The target was the recombination protein NinG from Enterobacteriaceae, or possibly one domain of it. Its binding site combined helices, strands and loops, and the binder was an antibody Fv.

Target sequence: KIQKLALKPRSYWIKQAQQAVHAFIRERDRDLPCISCGTIFTSAQWDAGHYRTTAAAPQLRFDERNIHKQCVVCNQHKSGNLVPYRVELISRIGQEAVEEIES

Starting design: VH: EVQLVESGGGLVQPGGSLRLSCAASGFTLSDYFMNWVRQAPGKGLEWVSYISYDDFNEYYADSVKGRFTISRDNAKNSLYLQMNSLRAEDTAVYYCARPDDGIGSPPGPGSMDYWGQGTLVTVSS VL: DIVMTQSPLSLPVTPGEPASISCRSSQSLLHPNGDTYLDWYLQKPGQSPQLLIYLVSNRYSGVPDRFSGSGSGTDFTLKISRVEAEDVGVYYCMQSLDLSTFGQGTRLEIK

Predicted complex (target, then binder):
Amino acid sequence: KIQKLALKPRSYWIKQAQQAVHAFIRERDRDLPCISCGTIFTSAQWDAGHYRTTAAAPQLRFDERNIHKQCVVCNQHKSGNLVPYRVELISRIGQEAVEEIES
Amino acid sequence: EVQLVESGGGLVQPGGSLRLSCAASGFTLSDYFMNWVRQAPGKGLEWVSYISYDDFNEYYADSVKGRFTISRDNAKNSLYLQMNSLRAEDTAVYYCARPDDGIGSPPGPGSMDYWGQGTLVTVSS
Amino acid sequence: DIVMTQSPLSLPVTPGEPASISCRSSQSLLHPNGDTYLDWYLQKPGQSPQLLIYLVSNRYSGVPDRFSGSGSGTDFTLKISRVEAEDVGVYYCMQSLDLSTFGQGTRLEIK
Repeated sequence: KIQKLALKPRSYWIKQAQQAVHAFIRERDRDLPCISCGTIFTSAQWDAGHYRTTAAAPQLRFDERNIHKQCVVCNQHKSGNLVPYRVELISRIGQEAVEEIES
Repeated sequence: EVQLVESGGGLVQPGGSLRLSCAASGFTLSDYFMNWVRQAPGKGLEWVSYISYDDFNEYYADSVKGRFTISRDNAKNSLYLQMNSLRAEDTAVYYCARPDDGIGSPPGPGSMDYWGQGTLVTVSS
Repeated sequence: DIVMTQSPLSLPVTPGEPASISCRSSQSLLHPNGDTYLDWYLQKPGQSPQLLIYLVSNRYSGVPDRFSGSGSGTDFTLKISRVEAEDVGVYYCMQSLDLSTFGQGTRLEIK
């Protein structure tokens, strides 16, 4: 059982981590507004949006400080609507933490 | 030039499975949200699924949830739809569509400005 | 889900005459950023859908100026000032505020 799991490809483990982190963010932020635009009227199917993209910062792919509730409109915007995202992110996790994930 | 080409449709029995492919050219597929939209013969358009450009968010219409899985392979610049437990009501032409990314030029995010030609899935006994 | 309701579902029009298609959403499509996420698409016979109008009233590149969109909140209209033979097809409104949902479609036909 353990050996069978150890033989799974890297993509399988990445998918498992994504599902777990996504579920955590959905619960953590379920009563918070969209981090970028402040809307509180989102469907139950809103996105968990990354502040730093996995392409720009692969080490932050699963970092809880880097992922927050976002409406689909804000997340689909290529910039991630990052200016207002950053403003609210500082409010939620503090300036120092934001600067750390930006470095 | 942006192009999307769907393939993998065909005739399948109820309860069967198919995997649809959408080959993208003229852009990097992983930079965009991607959608599957379907159209039953003689009927209207029905959104089926999307996947975010970082693959972190996947969502499905209630009619396919639990049976269909969207994915992409960045090395092949291709989008996929794995369809399991197929039903007669899944019979449709399936399109992949790219929504705008909202950068610089209109249209805005969510507007699907590029569509493939579609691939037909027929689910029949 | 946001439900999109179109009327009429069938629209026979004499060439050269105006046409108007209505779309209503079950909730406001206005986003806090000030934009309203309502698009119109045309599917010509045998073709894939194509974007006509985005954000209520903006014509997509290459769309003739005889097409115009208007509306706000939950009520939207697509107008064609003078229908031409090439305008035949099915018109769909779509919201992209929360997932993507389409209206039932309006089949425009030339009499």

All structures and outcomes were computed rather than measured, with each effect drawn from a comparison of predicted interfaces. Binder residues carry the prefix HC (heavy chain) or LC (light chain), and unprefixed residues belong to the target. Numbering is sequential along each chain.

In the starting model, CDR-H2 lay against the helix bearing H22 and the strand from D47 to H50. CDR-H1 and CDR-H3 met the stretch from N75 to K78, while the LC reached C37, S43, Q45 and V73.

## Candidate 1

Four HC mutations, D to L at position 54, F to I at position 56, N to R at position 57 and P to L at position 109, were predicted to make a far looser binder than the running best, then the starting design. HC D54 had hydrogen-bonded to H50, HC F56 had nestled between helix and strand, HC N57 had bonded to H22 and the A48 backbone, and HC P109 had rested on Q76. The candidate could not be placed reliably, and no single mutation could be blamed.

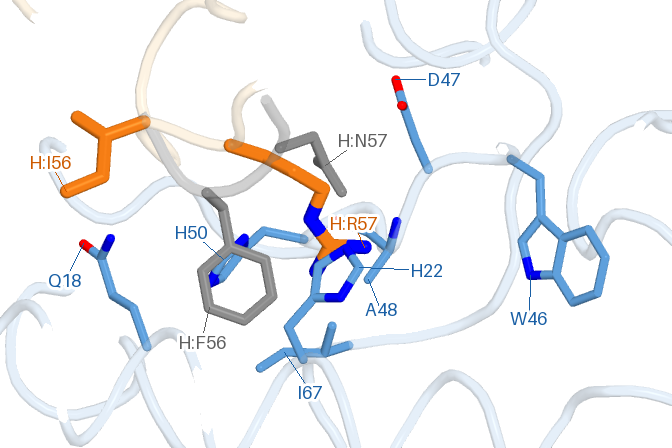
HC F to I at position 56 and N to R at position 57 are overlaid on the earlier pose near H22, D47, A48 and H50, with old side chains gray, new ones orange and target residues blue. The close-ups each come from a single predicted structure, whose polar contacts are dashed; some don't hold up in repeat predictions, and the text doesn't count them.

## Candidate 2

The predicted effect of HC F to I at position 56 alone was a large reduction in binding. The phenylalanine had packed against Q18, V21, H22, A48, H50 and I67, and no dependable pose emerged without it. Isoleucine is also hydrophobic, but its shorter, branched side chain probably could not fill a space suited to a flat ring.

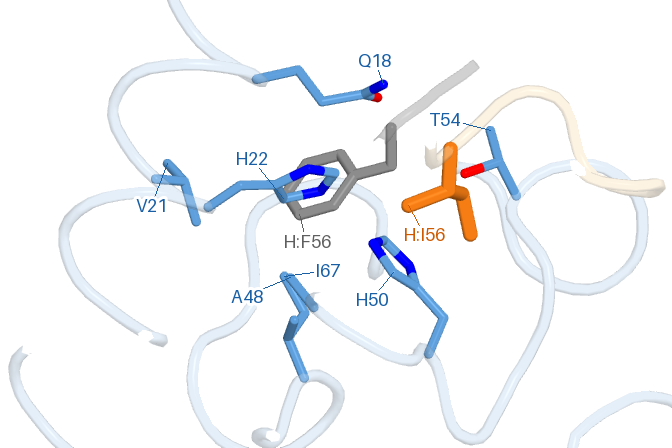
HC F to I at position 56 is shown among Q18, V21, H22, A48, H50 and I67.

## Candidate 3

HC D to G at position 54 underperformed the running best in the predictions. Glycine removed the side chain that had hydrogen-bonded to H50, and the binding geometry became uncertain. The missing bond, perhaps with added loop flexibility, may explain the loss.

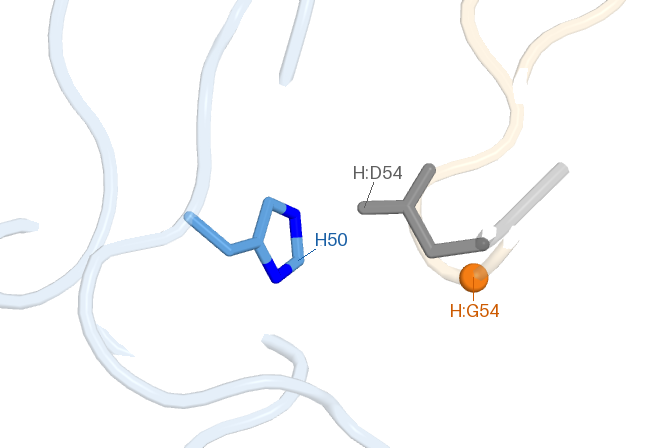
HC D to G at position 54 is shown beside H50.

## Candidate 4

The candidate with HC D to T at position 101 roughly kept its predicted affinity. The aspartate had packed against K78 and bonded to it backbone to backbone, whereas threonine only grazed Q76, H77 and S79. A new backbone hydrogen bond between HC G108 and H77 may have compensated. The mutation was not carried forward.

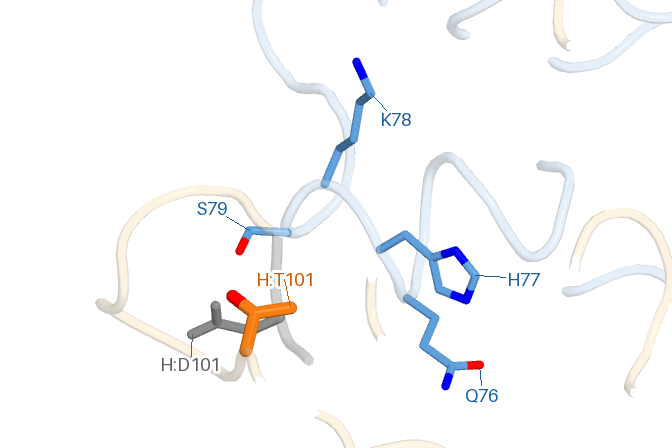
HC D to T at position 101 is shown with Q76, H77, K78 and S79.

## Candidate 5

Next to the running best, a candidate combining HC F to N at position 33, HC E to M at position 58, LC H to F at position 31 and LC S to I at position 96 was predicted to bind far worse. HC F33 had leaned on N75 and Q76, and HC E58 had formed a salt bridge with K15. LC H31 had covered C37, C71 and V73, while LC S96 had only brushed V73. No trustworthy pose resulted, and the individual effects could not be separated.

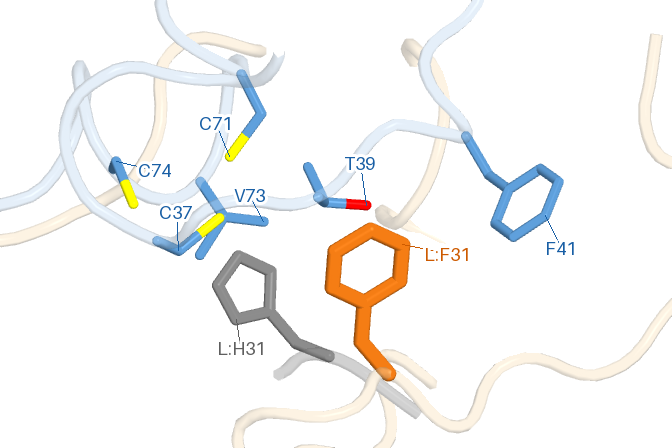
LC H to F at position 31 is overlaid on the earlier pose near C37, T39, C71 and V73.

## Candidate 6

HC F to I at position 33 appeared to make little difference to predicted binding and was not kept. Isoleucine preserved the packing against Q76 but not N75. HC Y53 lost its hydrogen bond to the N75 backbone, while HC Y59 gained bonds to D47. These shifts may have balanced, suggesting that a ring was dispensable here.

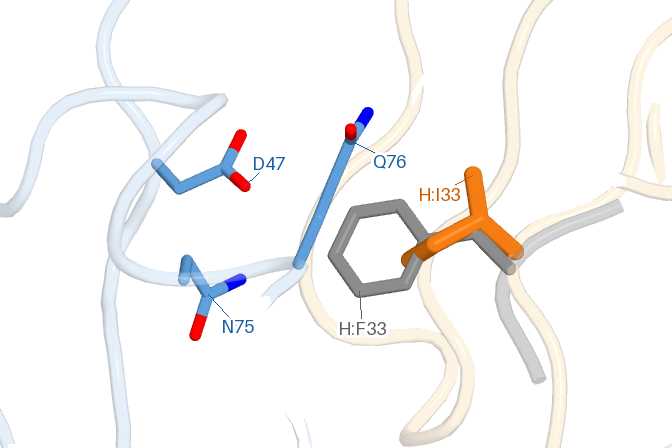
HC F to I at position 33 is shown with D47, N75 and Q76.

## Candidate 7

HC D to N at position 54 was expected to give a looser binder than the running best. Its pose was unresolved, so survival of the bond to H50 could not be judged. Asparagine resembles aspartate in size but, like glycine, is uncharged, which suggested that the carboxylate itself suited this histidine.

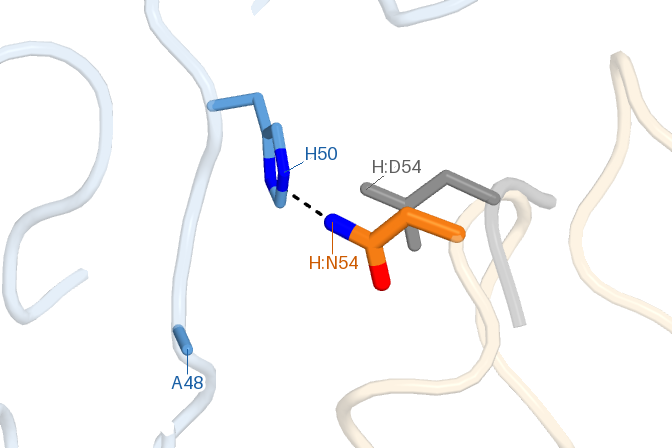
HC D to N at position 54 is shown with A48 and H50.

## Candidate 8

The computed effect of LC D to S at position 98 was a large improvement in binding, and this candidate became the running best. The aspartate had packed against and hydrogen-bonded to S43, whereas serine merely skimmed Q45. Elsewhere, HC Y50 gained packing against D47. The contacts alone hardly explained so large a gain, but the charged group may have cost more to strip of water than its hydrogen bond repaid.

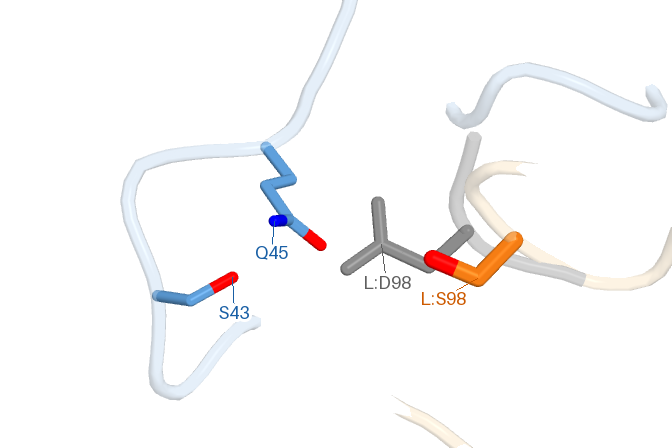
LC D to S at position 98 is shown with S43 and Q45.

## Candidate 9

HC D to N at position 101 fell short of the new running best in predicted binding. The residue traded its hold on K78 for hydrogen bonds to S79 and the backbones of Q76 and H77. Other contacts appeared, including a salt bridge from LC D35 to K78, but HC D31 lost its salt bridge and backbone bond to K78, and HC Y50 its packing against D47. The new arrangement apparently did not repay these losses.

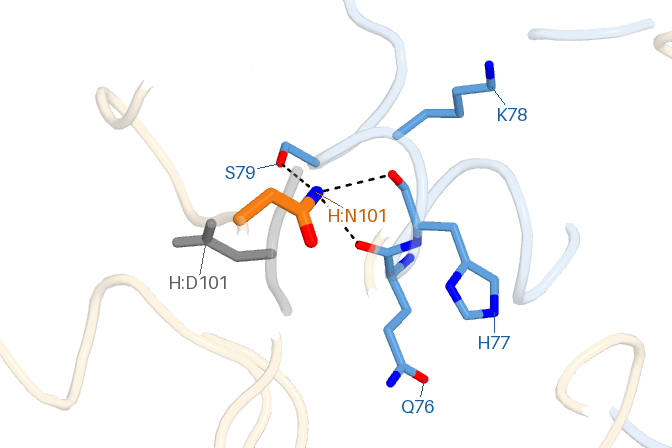
HC D to N at position 101 is shown with Q76, H77, K78 and S79.

## Candidate 10

The candidate with HC N to P at position 57 lost much of its predicted affinity. The asparagine had hydrogen-bonded to H22 and the A48 backbone while lying against D47 and A48. Proline cannot donate hydrogen bonds and constrains the backbone, either of which might explain why no convincing pose was found.

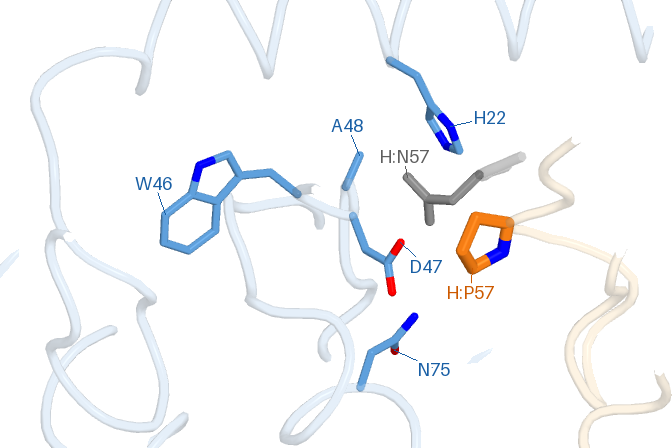
HC N to P at position 57 is shown with H22, W46, D47 and A48.

## Candidate 11

Beside the running best, a candidate with HC E to I at position 58, HC D to P at position 101, HC I to L at position 103 and LC S to D at position 98 was modelled as binding far worse. HC D101 and HC I103 had both engaged K78, LC S98 had lightly touched Q45, and HC E58 had by then no stable partner. The new contacts could not be established. Restoring LC D98 undid an earlier gain and probably contributed, although its share was not isolated.

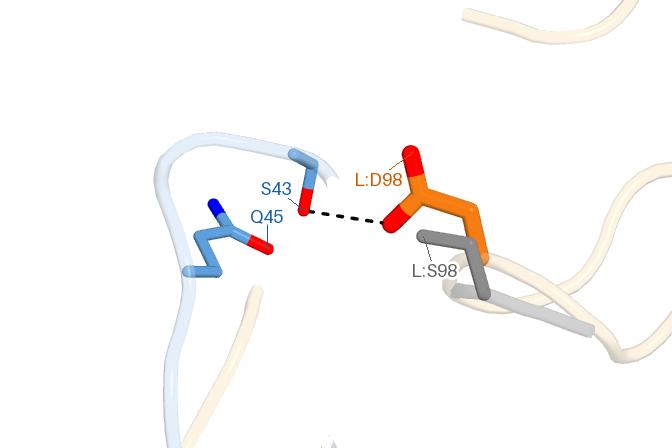
LC S to D at position 98 is shown with S43 and Q45.

## Candidate 12

HC D to E at position 31 seemed essentially neutral for predicted binding and was not adopted. Glutamate kept both the salt bridge and the backbone hydrogen bond to K78. The flexible lysine presumably accommodated the longer acid.

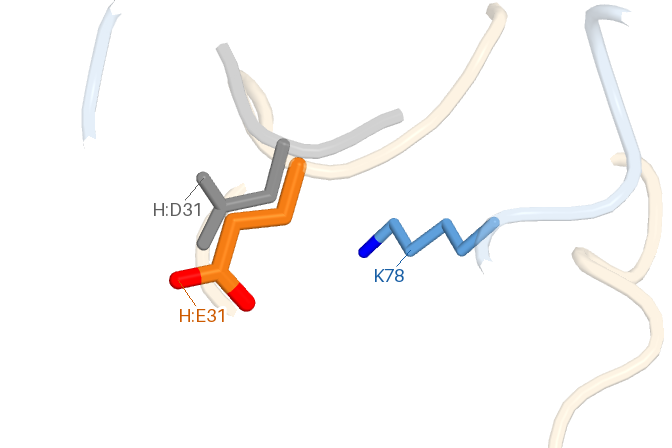
HC D to E at position 31 is shown beside K78.

## Candidate 13

HC G to H at position 110 was predicted to loosen binding relative to the running best. Glycine had bonded to Q76 through its backbone, whereas histidine packed against V73, Q76 and H77 and hydrogen-bonded to Q76 and H77. However, HC D31 lost its bonds to K78, and HC Y50 its packing against D47. The added bulk may have won local contacts by shifting the wider interface.

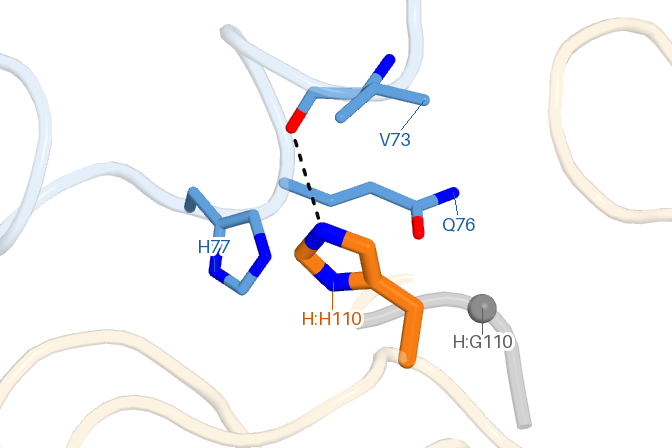
HC G to H at position 110 is shown with V73, Q76 and H77.

## Candidate 14

The modelled effect of HC D to G at position 101 was a large reduction in binding. Glycine made a backbone hydrogen bond to S79 in place of the contacts with K78. HC D31 also lost its bonds to K78, and HC P109 its packing against Q76. A more flexible loop may have let this whole region slip.

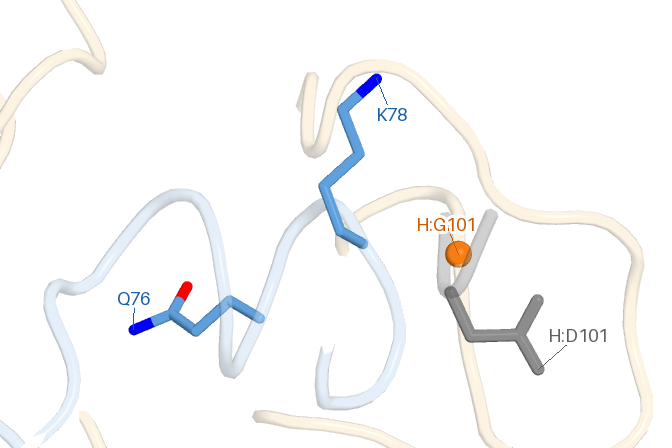
HC D to G at position 101 is shown with Q76 and K78.

## Candidate 15

Four HC mutations, D to N at position 101, I to D at position 103, P to G at position 106 and P to V at position 109, together outperformed the running best in the predictions and were kept. Unlike in candidate 9, HC N101 retained the backbone bond and packing with K78. HC D103 lay against K78, where isoleucine had touched both K78 and S79. HC V109 took over the proline's packing against Q76 and H77, and HC position 106 still had no lasting contact.

HC Y53 gained packing against Q76 and hydrogen bonds to the Q76 and K78 backbones, while HC D31 and HC G110 lost their backbone bonds to the target. The accompanying mutations may have reshaped the loop to suit asparagine or replaced the negative charge near K78, but none could be credited alone.

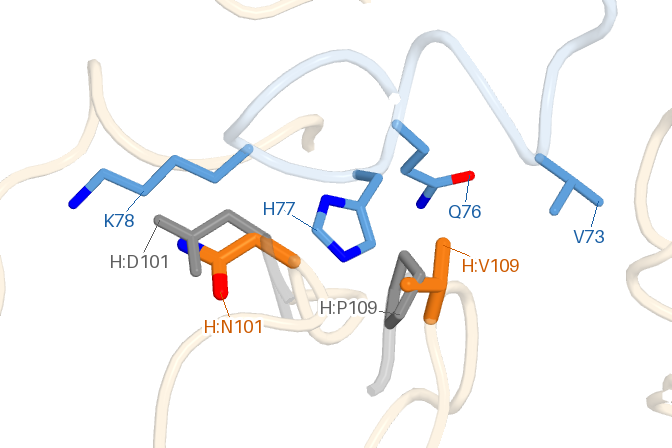
HC D to N at position 101 and P to V at position 109 are shown with V73, Q76, H77 and K78.

## Final design

Candidate 15 was the overall best, with a confidently modelled interface and far better predicted binding than the starting design. It carried LC S98 together with HC N101, HC D103, HC G106 and HC V109.

Final sequence: VH: EVQLVESGGGLVQPGGSLRLSCAASGFTLSDYFMNWVRQAPGKGLEWVSYISYDDFNEYYADSVKGRFTISRDNAKNSLYLQMNSLRAEDTAVYYCARPDNGDGSGPGVGSMDYWGQGTLVTVSS VL: DIVMTQSPLSLPVTPGEPASISCRSSQSLLHPNGDTYLDWYLQKPGQSPQLLIYLVSNRYSGVPDRFSGSGSGTDFTLKISRVEAEDVGVYYCMQSLSLSTFGQGTRLEIK

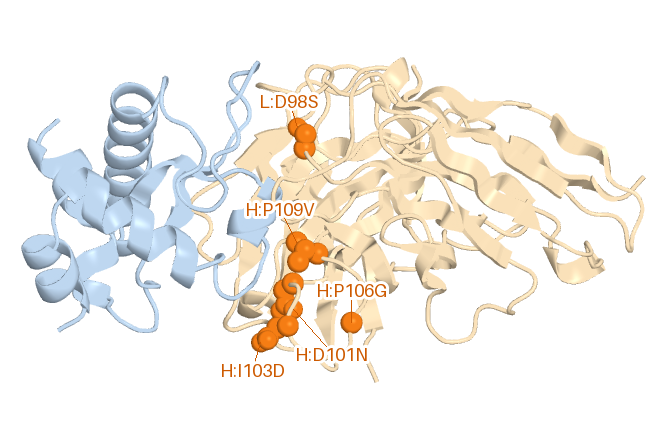
The whole final complex is shown with the target pale blue, the binder pale orange and the side chains that differ from the start as orange spheres.

The predictions favored an intact CDR-H2, with an aromatic ring at HC position 56 between helix and strand, aspartate at HC position 54 facing H50, and asparagine at HC position 57 linking H22 to A48. HC Y50, HC Y53 and HC Y59 added hydrogen bonds and packing but were never varied. They also favored small, neutral serine over aspartate at LC position 98, and a CDR-H3 that lay along Q76 to K78 with an acidic residue near the lysine. HC position 33 tolerated isoleucine, and HC position 31 accepted either acid.

The changes to avoid were isoleucine at HC position 56, loss of the charge at HC position 54, proline at HC position 57 and a bulky histidine at HC position 110. HC position 101 depended on context: threonine was tolerated, glycine was strongly disfavored, and asparagine was favored only alongside other loop mutations. New local contacts did not improve predicted binding in the single mutants that also gave up the HC D31 bonds to K78.